User: The target is an AAA family ATPase from Bacteria candidate phyla.

Target sequence: MTTTVKIQLLLQANYIMKLFLTGKPGCGKTTLFLKIISSLDINVSGFYTEEIRKRGVRVGFRIKTFDGRQGVLASISEPTENRIGRYYVDLQTFERIAIPTMKTNAQLYAIDEIGKMEMLSAGFREMLTTLLNSDQNILATVGLRYRNILPSEGMVIEVKPERIDHLRDKVVKILKSG

Starting binder: MSALEHLVDVAAEIDEEMGRGFRPSVEVLREKLKDVDAKYVEKFLSGFSDDEKSVSRQKFLSALKQVYLESDED

All structures and outcomes here are computed predictions, not measurements.

How does the binder mutation S56Y fare?

Reply: It ranks far worse than the starting design, our template. Loop residue S56 only grazes target E153. Tyrosine may be too bulky there, but the candidate cannot be placed reliably.

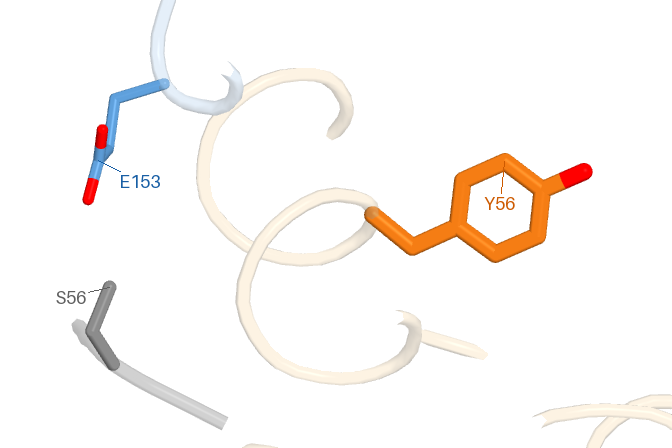
S56Y overlaid on the template's pose near target E153, with the old side chain gray, the new orange and target residues blue. Throughout, dashed lines are the polar contacts of just the one model drawn; the description keeps to bonds found in a majority of the models.

User: What about D9E+Q66K?

Reply: This pair ranks worse. In helix 1, D9 forms a salt bridge with target K6; in helix 4, Q66 touches target M155 and I157 and hydrogen-bonds to the V156 backbone. The new pose is uncertain, and either mutation could be responsible.

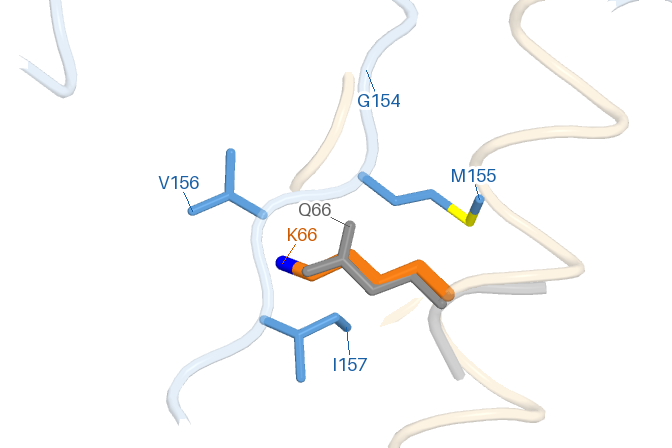
Q66K beside target M155, V156 and I157.

User: And R57E+Q58L, in helix 4?

Reply: It also ranks worse. R57 brushes target A13, while Q58 rests on target Y15 and bonds to the I16 backbone. Leucine's side chain cannot hydrogen-bond, a possible cost, though the new contacts are unresolved.

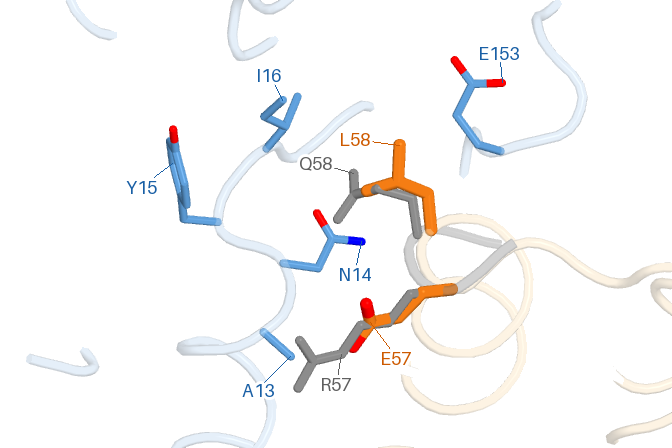
R57E+Q58L near target A13, Y15 and I16.

User: What does S62I+L69F do?

Reply: The candidate ranks far worse. In helix 4, S62 hydrogen-bonds to target Y15 and the E153 backbone, and L69 nestles among target M155, I157, V171 and I174. A lost hydroxyl or crowding might explain it, but there is no dependable pose.

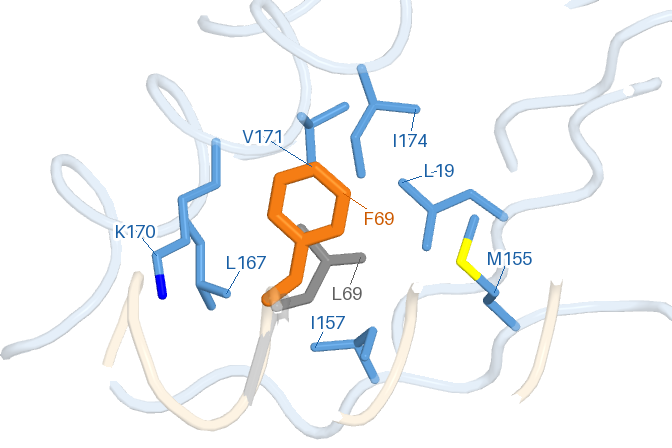
L69F overlaid on the template's pose among target M155, I157 and I174.

User: How about E70P+E73L?

Reply: That ranks far worse. E70 ends helix 4 against target I157, and the backbone of loop residue E73 bonds to target K170. Proline could distort the helix end, although the new arrangement is uncertain.

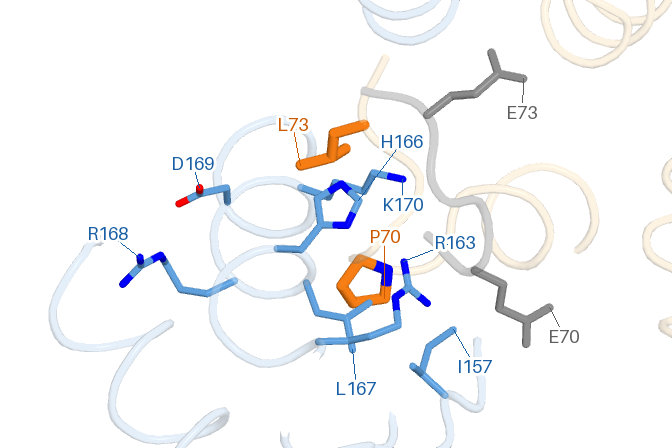
E70P+E73L overlaid on the template's pose near target I157 and K170.

User: And S56T+E70R?

Reply: It ranks far worse, leaving the template unchanged. The mutations add a branch near target E153 and reverse a charge beside target I157. Without a trustworthy pose, the cause stays open.

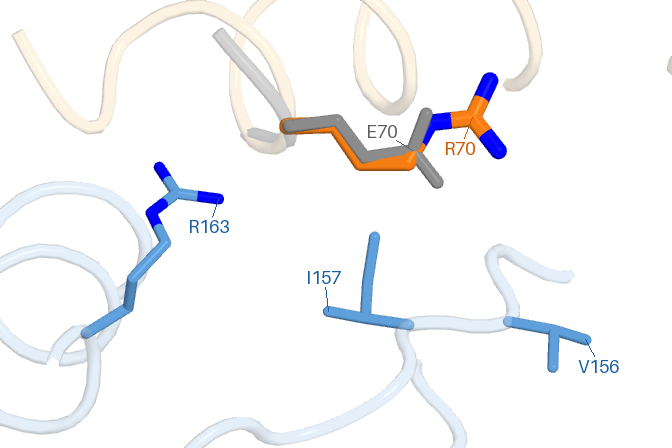
E70R overlaid on the template's pose near target I157 and R163.

User: What happens with Q58K+K65L?

Reply: This candidate ranks far better and becomes the template. K58 trades contacts with target Y15 and I16 for a salt bridge to target D135. In helix 4, L65 keeps lysine's contacts with target L11, Y15 and I174 and adds M155. Leucine plausibly suits this greasy patch better than a charged residue, though neither mutation is tested alone.

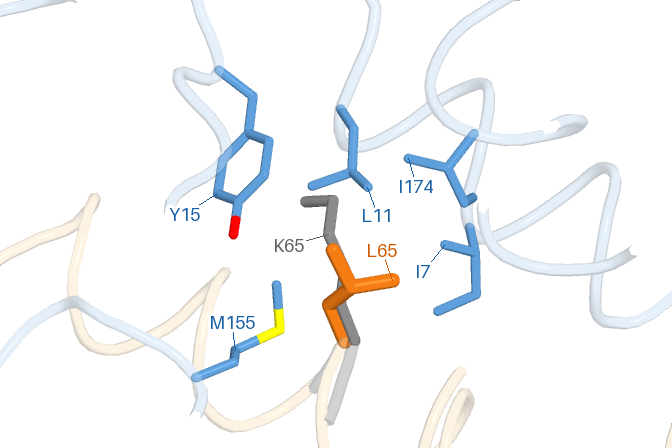
K65L among target L11, Y15, M155 and I174.

User: And K58N+S62D?

Reply: It ranks better, and both mutations carry forward. N58 gives up the salt bridge but recovers target Y15 and the I16 backbone. D62 retains the hydrogen bond to target Y15 and switches backbone partner from E153 to G154. Binder R57 also gains bonds to the target backbone at L10 and A13, so a better polar network may be responsible.

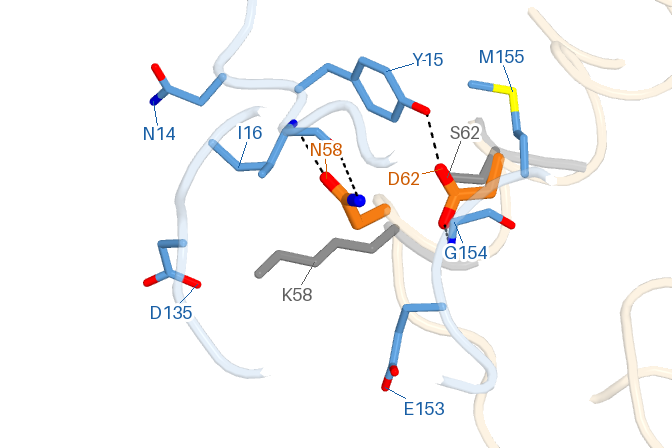
K58N+S62D near target Y15, I16, D135 and G154.

User: How does L64F+L65M compare?

Reply: It ranks far worse. In helix 4, L64 only skims target L10, whereas F64 presses against I7 and L10; M65 also reaches target I7. However, binder R57 loses both backbone bonds, and binder Y68 its bond to target T4. The added bulk may shift the helix.

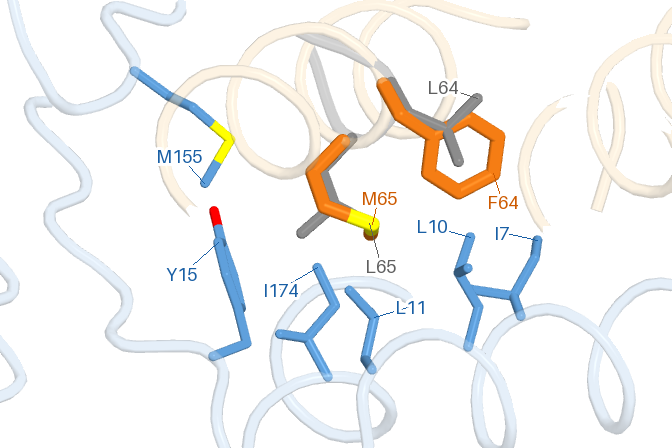
L64F+L65M against target I7, L10, L11 and Y15.

User: What about N58Q alone?

Reply: The ranking is about the same, and the template keeps N58. Both amides touch target Y15 and bond to the I16 backbone, suggesting either length fits.

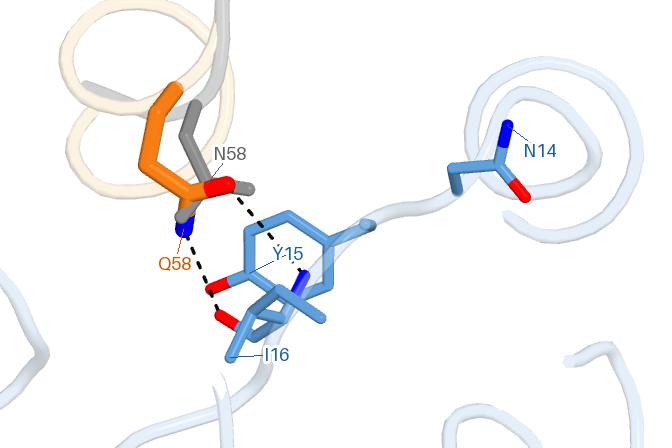
N58Q beside target N14, Y15 and I16.

User: And D62M+E73G?

Reply: This one ranks far worse. M62 lies against target Y15, M17 and M155 but lacks aspartate's hydrogen bonds, and binder R57 loses its bonds too. G73 preserves the backbone bond to target K170, making position 62 the likelier cause.

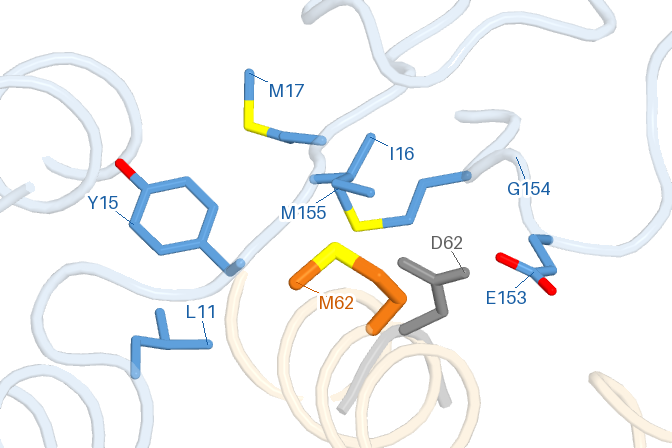
D62M near target Y15, M17, G154 and M155.

User: What comes of Y68V+L69Y?

Reply: Together they rank far worse. In helix 4, V68 still touches target I7 but gives up tyrosine's hydrogen bond to target T4 and its packing against K170 and I174. Y69 keeps most of leucine's neighbors. Lost coverage at 68 or crowding at 69 could matter.

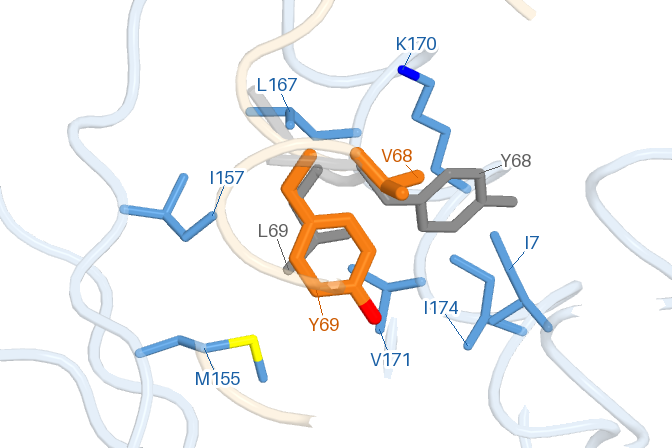
Y68V+L69Y among target I7, I157, K170 and I174.

User: How about L64F+S71H?

Reply: It ranks far worse. F64 again meets target I7 and L10, while binder R57 loses its bond to L10. In the tail loop, the S71 backbone bonds to target R163, H166 and K170; H71 keeps only K170. Both candidates containing F64 fall sharply, which casts suspicion on it without isolating it.

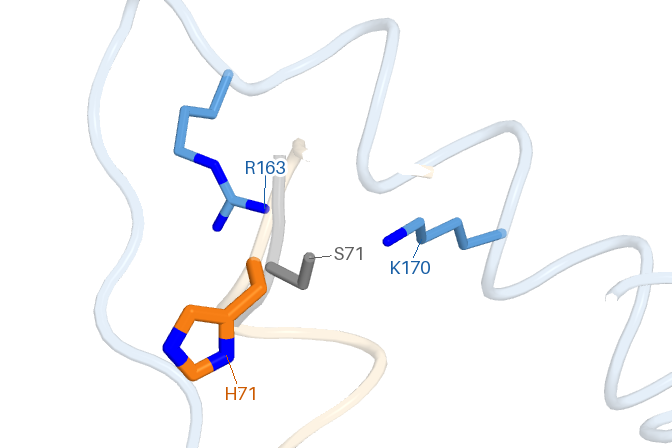
S71H near target R163 and K170.

User: What does R20S do?

Reply: It ranks better and joins the template. Neither arginine nor serine at this helix 1 position contacts the target consistently, so direct contacts do not explain the gain.

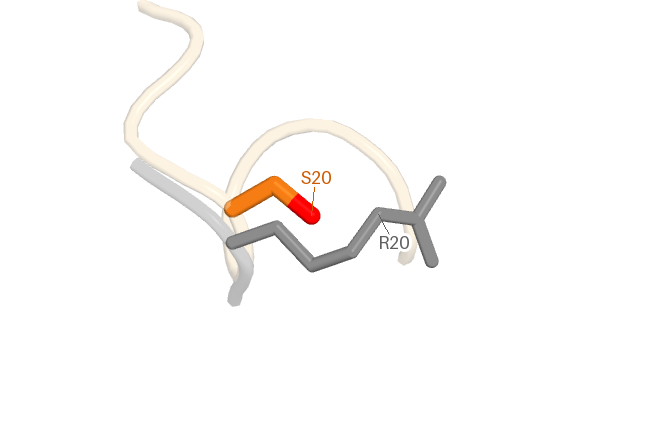
R20S, with no target residue close enough to draw.

User: And L61R+S71W?

Reply: The pair ranks worse. In helix 4, R61 keeps leucine's contact with target Y15 and bonds to the L10 and A13 backbone, while binder R57 loses its L10 bond. The arginines may compete. W71 also drops the backbone bond to target H166.

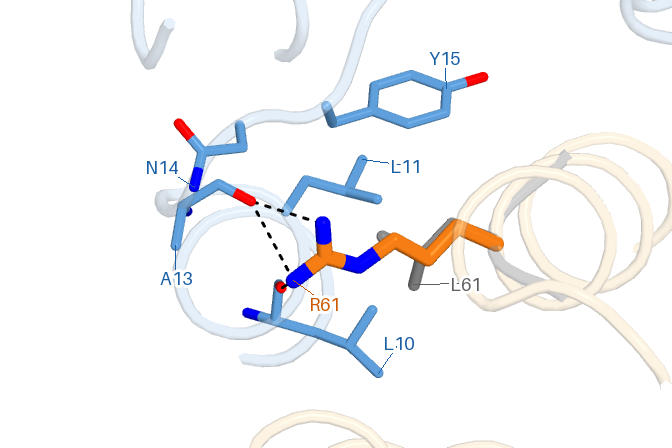
L61R beside target L10, A13 and Y15.

User: How does D9H+D62N fare?

Reply: It ranks worse. H9 hardly reaches target K6, and the salt bridges to it from binder positions 5 and 9 disappear. N62 still bonds to target Y15, but its backbone partner moves from G154 to E153.

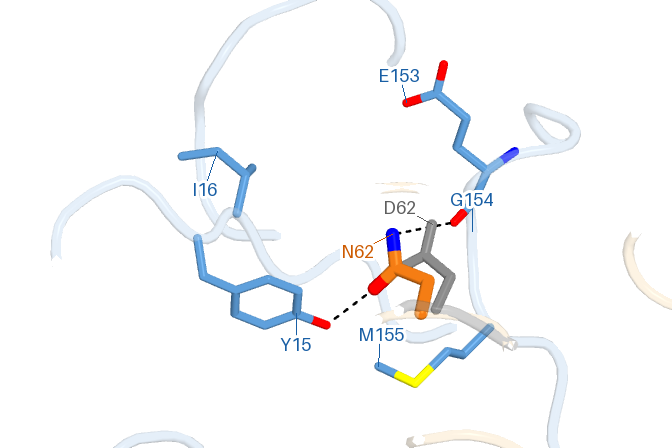
D62N near target Y15, E153 and G154.

User: And D62N by itself?

Reply: Alone, it ranks far worse. N62 again swaps target G154 for E153, and binder R57 loses its bond to target L10. The side chains are similar in size, so aspartate's charge or its pair of acceptor oxygens probably matters. The contacts do not explain why the drop is smaller alongside D9H.

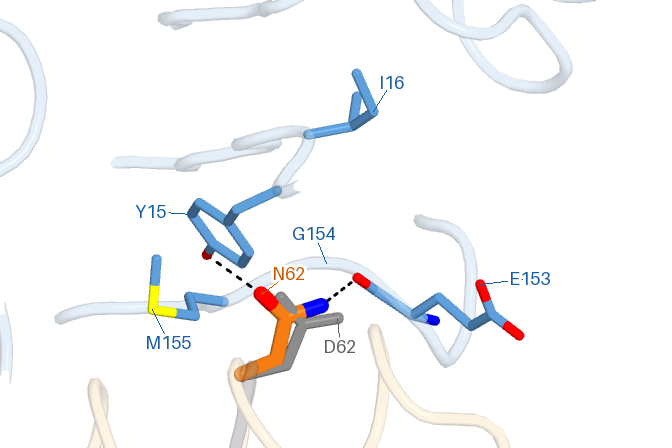
D62N among target Y15, E153, G154 and M155.

User: Which design is best overall?

Reply: The template carrying R20S+Q58N+S62D+K65L, which ranks far better than the start and has a confidently predicted interface.

Final binder: MSALEHLVDVAAEIDEEMGSGFRPSVEVLREKLKDVDAKYVEKFLSGFSDDEKSVSRNKFLDALLQVYLESDED

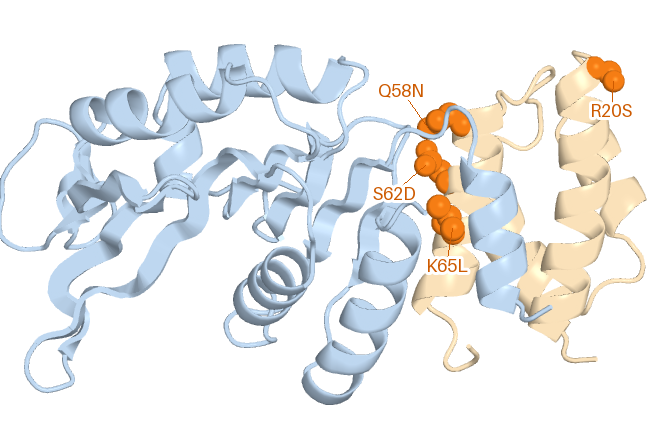
The final complex, with the target pale blue, the binder pale orange and side chains that differ from the start as orange spheres.

User: What does this target want from a binder?

Reply: The predictions favor an interface carried by helix 4, with a hydrophobic center. Leucine at 65 covers target L11, Y15, M155 and I174. Binder L61 rests on target Y15, L69 fits among target M155, I157 and L167, and Y68 combines packing with a hydrogen bond to target T4.

Around that center, they favor polar side chains that reach the target's backbone. Aspartate at 62, bonded to target Y15 and the G154 backbone, has the most direct support. Either asparagine or glutamine at 58 serves target I16, while binder R57 reaches target L10 and A13, and binder Q66 reaches target V156. At the edges, acidic E5 and D9 pair with target K6, and the binder's tail meets target R163, H166 and K170, largely through its backbone. Away from the interface, serine is preferred to arginine at 20.

The predictions argue against tyrosine at 56 and asparagine at 62. With less certainty, because the mutations come in pairs, they also disfavor hydrophobic residues at 62, aromatic rings at 64, 69 or 71, a small residue at 68, and proline or arginine at 70. Extra packing tends to rank worse when it comes at the expense of the surrounding hydrogen bonds.